# Mutating a minibinder against a rhodanese domain

The target was a rhodanese domain-containing protein from Cytophagales: MKEPFSIFMSCLLFLLGSCHSSFMSNEELLDPQEFESGLKKNINAVLIDVRSTEEIKYGHMEDAIFINCMDESFETYLNYLRKDLPYFIYCNTTEKTIPVSRIMKSMGFTHVYILKGGLQNWRQKGKKIVHPQT

The starting binder had 87 residues: MPKRPRMIFFSLGDKPVFLAILSKESGYLIYDGKMIKYTKEEVLAKVKEANPDDPALLILIEIQFRFAEDVTAEDILAFLDVDAEIQ

Folding the sequences together gives this model.
């Protein structure tokens, strides 16, 4: 009689491989170079700055649209947008963009990418920042 | 550079709206399923009147107009749910 342990291990490895693949969010969480490259490759990409107007005045990414994620109407604003486009979202750090991405996916947005380390990492890598004044 | 319309989502007073910029001189304000064209000066005046304690919003809007490239209404609609009404 064959060992049931061998069959169980094969099933477990298959399940772990499937779960590992499902939990890897490489296409969703992008470092600055990957994020910049994704924006250039996707002519219909939408770049969203989810910070407050007070934060934006200290610099923002070129071509961003502005939707404050702390606005009580945030989901109302998102609902105006097509949900089948590639979205690239950022804040000052990664932290606020994770729950924003989850909200967007729950609303039916199919392709949402996050800037890893936020604008802080973008600046640290010497990427372009637009300053509203001067 | 792809033609992406500049868009800012905010409350005009208590009314949730967004501005989609057509050119350095004009844009659409979109709210309640309406899409109404205004000049830059009209937009800034409305925001100043409705949000007098938010000078950062005025500055952000002015800068978006200043650096705008011309787009068409069709360019803006390409990013929106098709249910929006244009006036």
């Amino acid at each position: 009689m064959k060992e049931p342990f061998s069959i169980f291990m094969s099933c477990l490895l298959f399940l772990l491989g499937s779960c590992h693949s499902s939990f890897m969010s490489n296409e969703e969480l992008l470092d600055p170079q990957e994020f910049e490259s994704g924006l250039k490759k996707n002519i219909n990409a939408v770049l969203i700055d989810v910070r407050s107007t007070e934060e934006i005045k200290y610099g923002h990414m070129e071509d961003a649209i502005f939707i404050n994620c702390m606005d009580e109407s945030f989901e109302t604003y998102l609902n105006y947008l097509r949900k089948d486009l590639p979205y690239f979202i950022y804040c000052n750090t990664t932290e606020k963009t994770i729950p924003v991405s989850r909200i967007m996916k729950s609303m039916g947005f199919t392709h949402v990418y996050i800037l890893k380390g936020g604008l802080q990492n973008w600046r640290q890598k010497g990427k372009k920042i637009v300053h509203p004044q001067t | 550079m792809p033609k992406r319309p500049r868009m800012i989502f905010f409350s005009l007073g208590d009314k949730p709206v967004f501005l989609a910029i057509l050119s350095k001189e004009s844009g659409y304000l979109i709210y309640d399923g309406k899409m109404i064209k205004y000049t830059k000066e009209e937009v800034l005046a409305k925001v100043k009147e409705a949000n007098p304690d938010d000078p950062a919003l005025l500055i952000l809007i002015e800068i978006q107009f200043r650096f705008a490239e011309d787009v068409t209404a069709e360019d803006i609609l390409a990013f929106l749910d098709v249910d929006a009404e244009i006036q």

Let's get our bearings at the site. The binder's first strand paired with the target's strand at F66, and nearby binder side chains lay against target Y77 and Y80. The binder's second helix covered target T53, I56 and P132, while its third reached target V46 and L85.

All structures and binding effects here were computed, and none was tested by experiment. Each design added one mutation to the best design so far.

## I59D

We begin in the binder's second helix, where I59, which had no steady target contact, became aspartate. With I59D, predicted affinity fell sharply. The binder adopted a different pose, in which D59 only grazed target Y77. Isoleucine may have supported the binder's own fold in a way that a short, charged side chain could not.

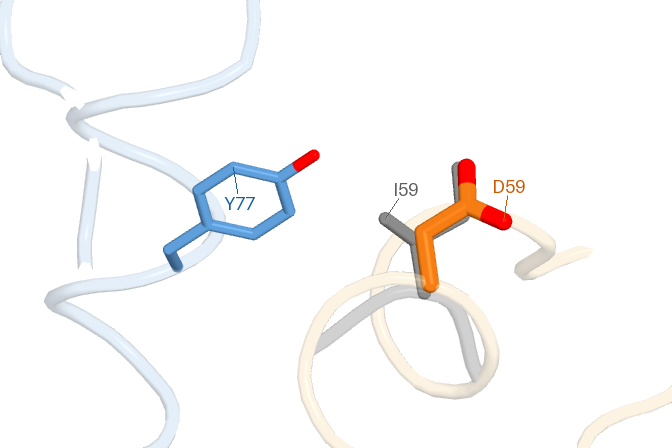
Binder I59D near target Y77, with the old binder overlaid on the new pose, the old side chain gray, the new one orange and target residues blue. Only one of the repeated predictions is pictured each time, with dashes for its possible hydrogen bonds; a bond that most other predictions lack is treated as absent in the text.

## F10I

In the binder's first strand, F10 hydrogen-bonded through its backbone to target Y77. Following F10I, the binder was predicted to bind much more weakly. I10 made no lasting contact, and binder R4 lost its bond to the backbone of target L39. Since isoleucine offers the same backbone groups, the ring probably helped hold the strand in position.

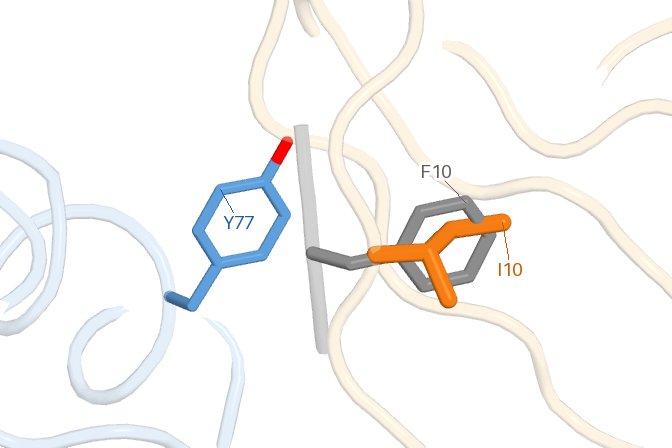
Binder F10I, shown with target Y77.

## L60F

Binder L60, in the second helix, rested against target I56 and F66. L60F, compared with the best design so far, produced looser predicted binding. The ring kept those partners and added target T53 and P132, but binder I8 lost target F66, binder A56 lost target T53, and binder R4 lost target L39. The extra bulk seems to have displaced its neighbors.

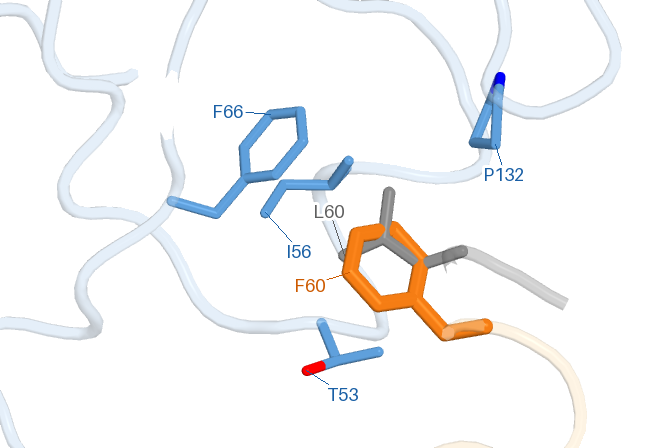
Binder F60 from L60F, with target T53, I56, F66 and P132.

## D81Q

In the binder's tail, D81 shared a backbone hydrogen bond with target Y80. Applied to this binder, D81Q was predicted to be roughly neutral for binding. Glutamine kept that bond, although binder R4 lost target L39 and binder F79 lost target L85. The charge apparently mattered little for a contact made through the backbone. We kept aspartate.

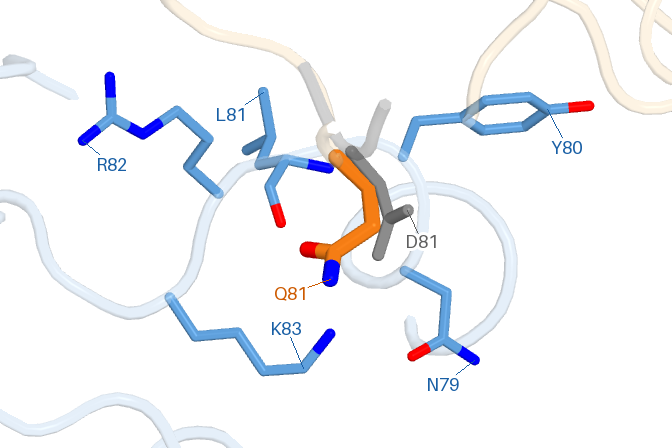
Binder D81Q beside target N79, Y80, L81, R82 and K83.

## F9Y

Binder F9, in the first strand, paired its backbone with target F66 and nestled against target I67, Y77 and L81. With F9Y, modeled affinity dropped steeply. The pose changed, and Y9 lay against target R82 instead. Tyrosine adds only a hydroxyl, but a largely hydrophobic patch may offer that group neither room nor a bonding partner.

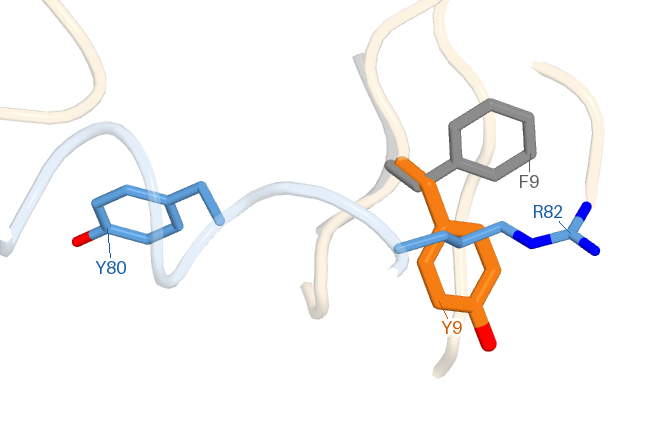
Binder F9Y with target Y80 and R82, the old binder overlaid on the new pose.

## L57A

Back in the second helix, binder L57 leaned on target T53. Following L57A, the binder was expected to bind about as strongly as before. Alanine lost that contact, binder M7 and F9 lost their backbone bonds to target F66, and binder I8 slipped off the same residue. Meanwhile, binder R6 formed a salt bridge with target D63, and binder A56 and I59 made new contacts with target T53. Gains may have offset losses, and leucine stayed.

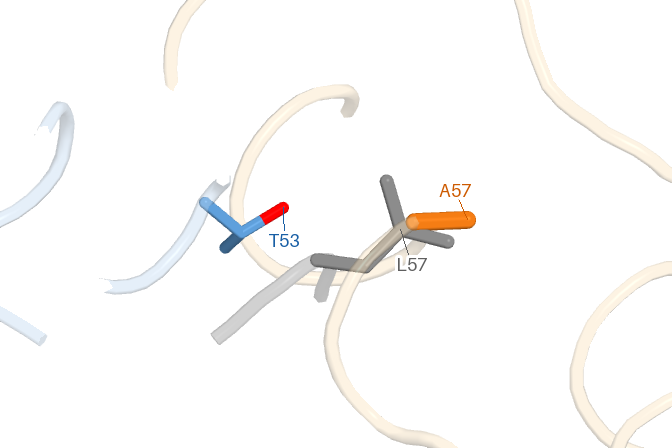
Binder L57A, shown with target T53.

## F9M

Next, binder F9, the strand residue against target I67, Y77 and L81, became methionine. Set against the best design so far, F9M gave looser computed binding. Methionine kept all those partners and the backbone bond to target F66. Binder R4 traded target L39 for I43, and binder F18 gained target L81. The contacts alone don't explain the decline, though a flexible chain may fill this patch less snugly than a flat ring.

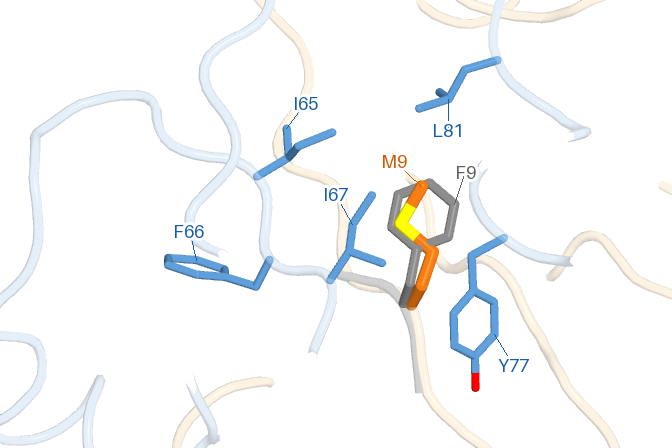
Binder F9M among target I65, F66, I67, Y77 and L81.

## S11F

Further along that strand, binder S11 hydrogen-bonded to target Y77 through both backbone and side chain. In this binder, S11F was predicted to be highly detrimental to binding. The pose changed, leaving F11 without a steady target contact. Perhaps the large ring could not fit where serine had sat.

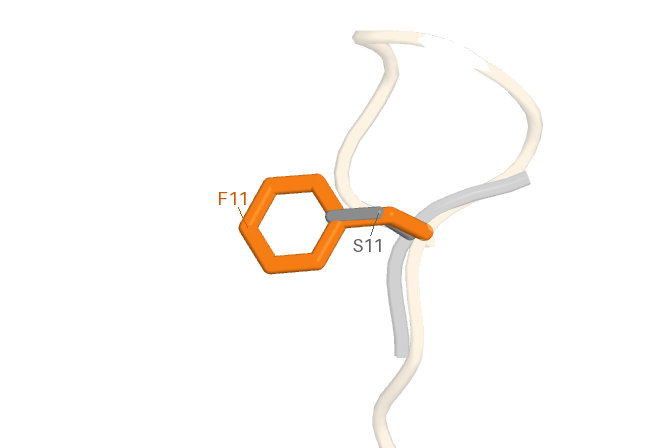
Binder S11F, with the old binder overlaid on the new pose and no target residue close enough to draw.

## P16H

Binder P16, in the second strand, also sat against target Y77. With P16H, expected affinity fell a long way. Histidine still touched target Y77 and hydrogen-bonded to target S73, but binder F9 lost target L81, and binder S11 lost its backbone bond to target Y77. The new bond likely came at the expense of the first strand's fit.

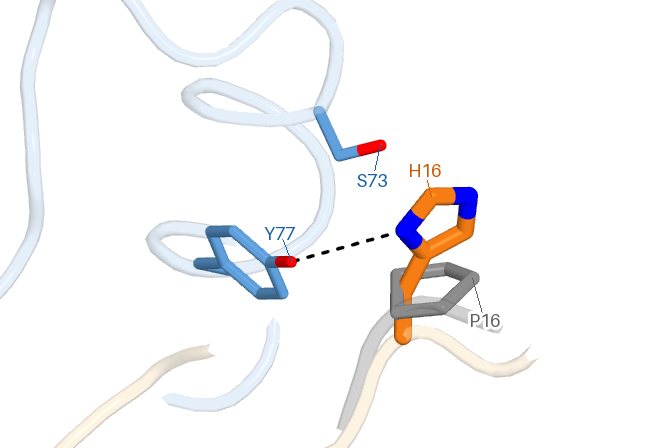
Binder P16H beside target S73 and Y77.

## A56I

In the second helix, binder A56 lay against target T53 and E54. Following A56I, the modeled binder bound more weakly. Isoleucine also reached target K57, while binder L60 gained target T53 and lost target F66. As at binder position 60, a larger side chain touched more of the target but may have nudged the helix out of place.

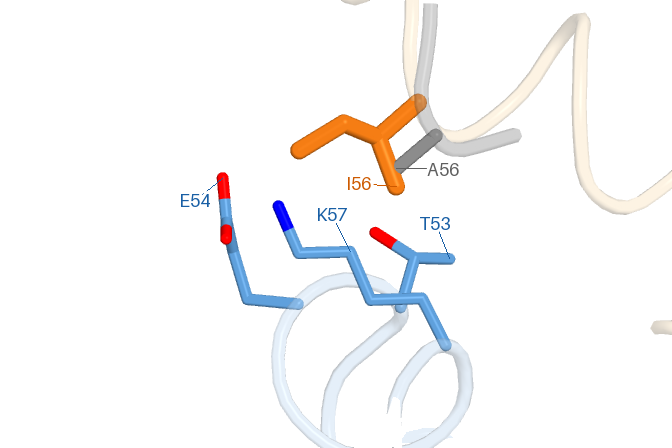
Binder A56I with target T53, E54 and K57.

## I8L

Binder I8, in the first strand, lay against target F66. Relative to the best design so far, I8L produced looser predicted binding. Leucine still touched target F66, but binder L60 replaced L57 on target T53, and binder R4 switched from target L39 to I43. Isoleucine branches close to the backbone, which suits strands, so shape may have mattered here.

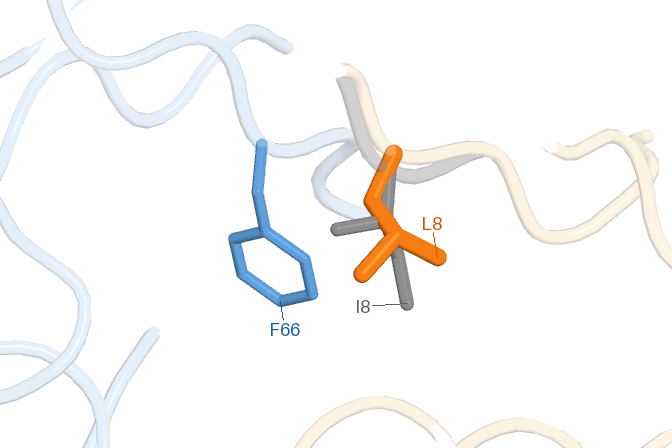
Binder I8L next to target F66.

## F79Y

In the third helix, binder F79 contacted target V46 and L85 and shared a backbone bond with target R82. Applied here, F79Y was predicted to be beneficial for binding, and it was carried forward. Tyrosine kept the same contacts, so they don't explain the gain. Its hydroxyl may have found water or polar surroundings while the ring stayed against the hydrophobic residues.

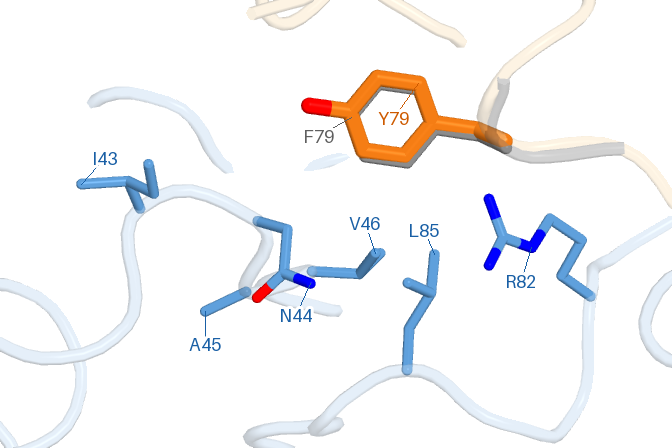
Binder F79Y among target I43, N44, A45, V46, R82 and L85.

## S11P

On the F79Y background, binder S11, with its hydrogen bonds to target Y77, became proline. With S11P, predicted affinity rose, and this became the best design so far. Proline gave up those bonds and merely brushed target D71 and Y77, so they were evidently dispensable. Compact where phenylalanine was bulky, proline may have fitted the space and stiffened the backbone in a useful shape.

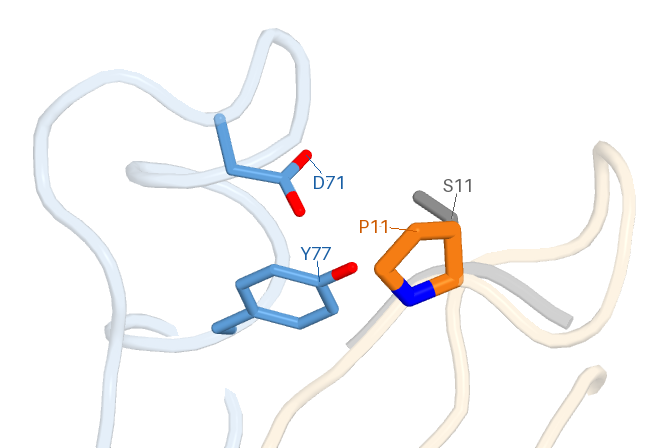
Binder S11P near target D71 and Y77.

## P2R

Binder P2, in the opening loop, had touched target I43 at the start but by now had no steady contact. Following P2R, the binder was predicted to bind far more weakly. The pose changed, and arginine found no stable partner either. The contacts offer no explanation, though proline may have restrained the loop.

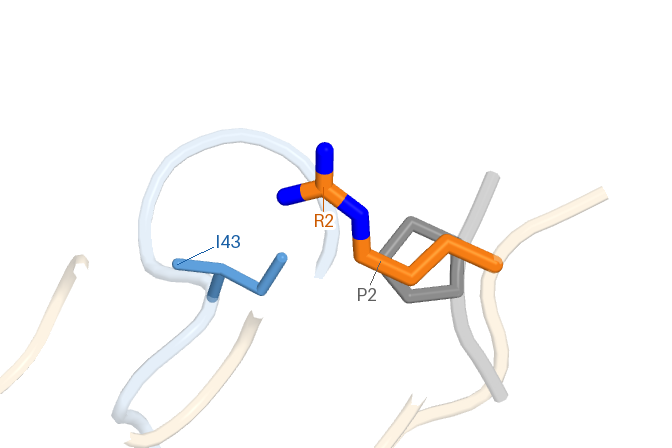
Binder P2R with target I43, the old binder overlaid on the new pose.

## F9Y alongside F79Y and S11P

In this background, binder F9 paired with target F66 and touched target I67, Y77, Y80 and L81. Compared with the best design so far, F9Y produced much looser predicted binding. This time the backbone bond survived, but the ring lost target Y80 and L81. Binder M1 also lost target N44, and binder D54 lost its hydrogen bond to target T53. Again, the hydroxyl appeared to suit this patch poorly.

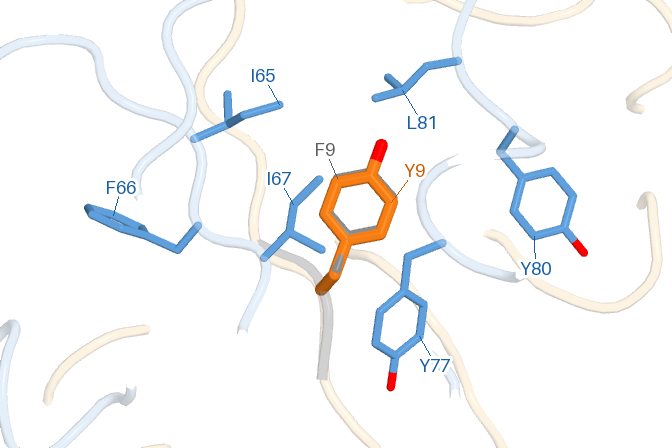
Binder F9Y among target I65, F66, I67, Y77, Y80 and L81.

## I63E

Binder I63, in the second helix, rested on target P132. Applied to this binder, I63E was predicted to be beneficial for binding, and it was kept. Glutamate still touched target P132 and now lay against target H60 and hydrogen-bonded to it, although binder M1 lost target N44. Its carbon stem probably preserved the packing while its carboxylate reached a polar partner.

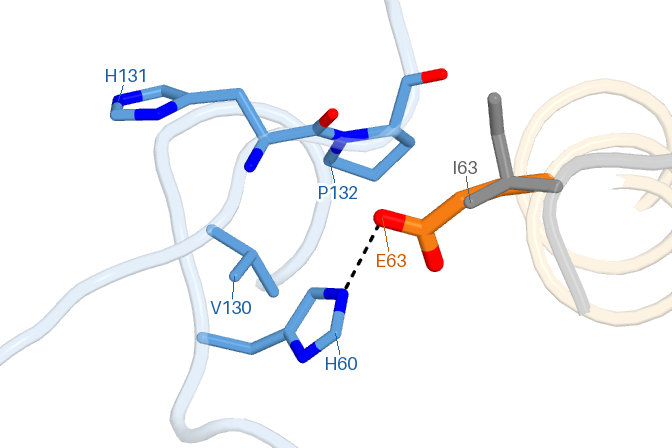
Binder I63E with target H60, V130, H131 and P132.

## What this target wants from a binder

The best design overall combined F79Y, S11P and I63E. It was predicted to bind far better than the start, with a confidently modeled interface.

Its sequence was: MPKRPRMIFFPLGDKPVFLAILSKESGYLIYDGKMIKYTKEEVLAKVKEANPDDPALLILIEEQFRFAEDVTAEDILAYLDVDAEIQ

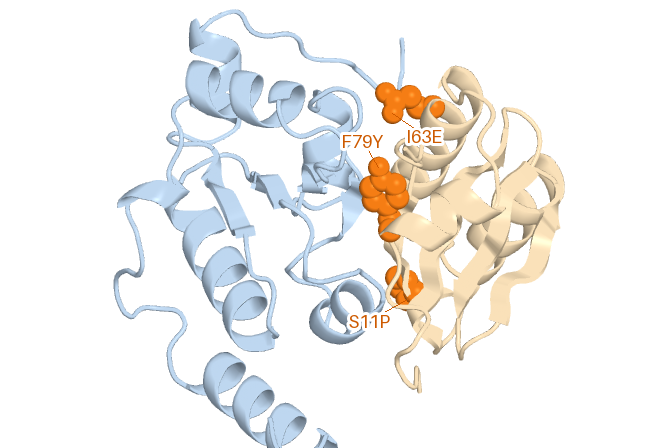
The whole final complex, with the target pale blue, the binder pale orange and side chains that differ from the start as orange spheres.

So what should we take away? The predictions favored a binder strand paired with target F66, carrying isoleucine at position 8 and phenylalanine at 9 and 10. Binder F9 sat at the center, against target I67, Y77, Y80 and L81, and neither tyrosine nor methionine matched it. Nearby, the models preferred compact prolines at binder positions 11 and 16.

In the binder's second helix, they favored a small residue at 56, leucine at 60 against target I56 and F66, and glutamate at 63 to reach target H60. In the third, they favored tyrosine at 79 against target V46 and L85. Binder positions 57 and 81 tolerated the mutations tried.

The predictions argued against extra bulk at binder positions 11, 16, 56 and 60, and against aspartate at 59 or arginine at 2, even where the old residue had no steady target contact. A new contact was no guarantee of better predicted binding, particularly when neighboring residues lost theirs.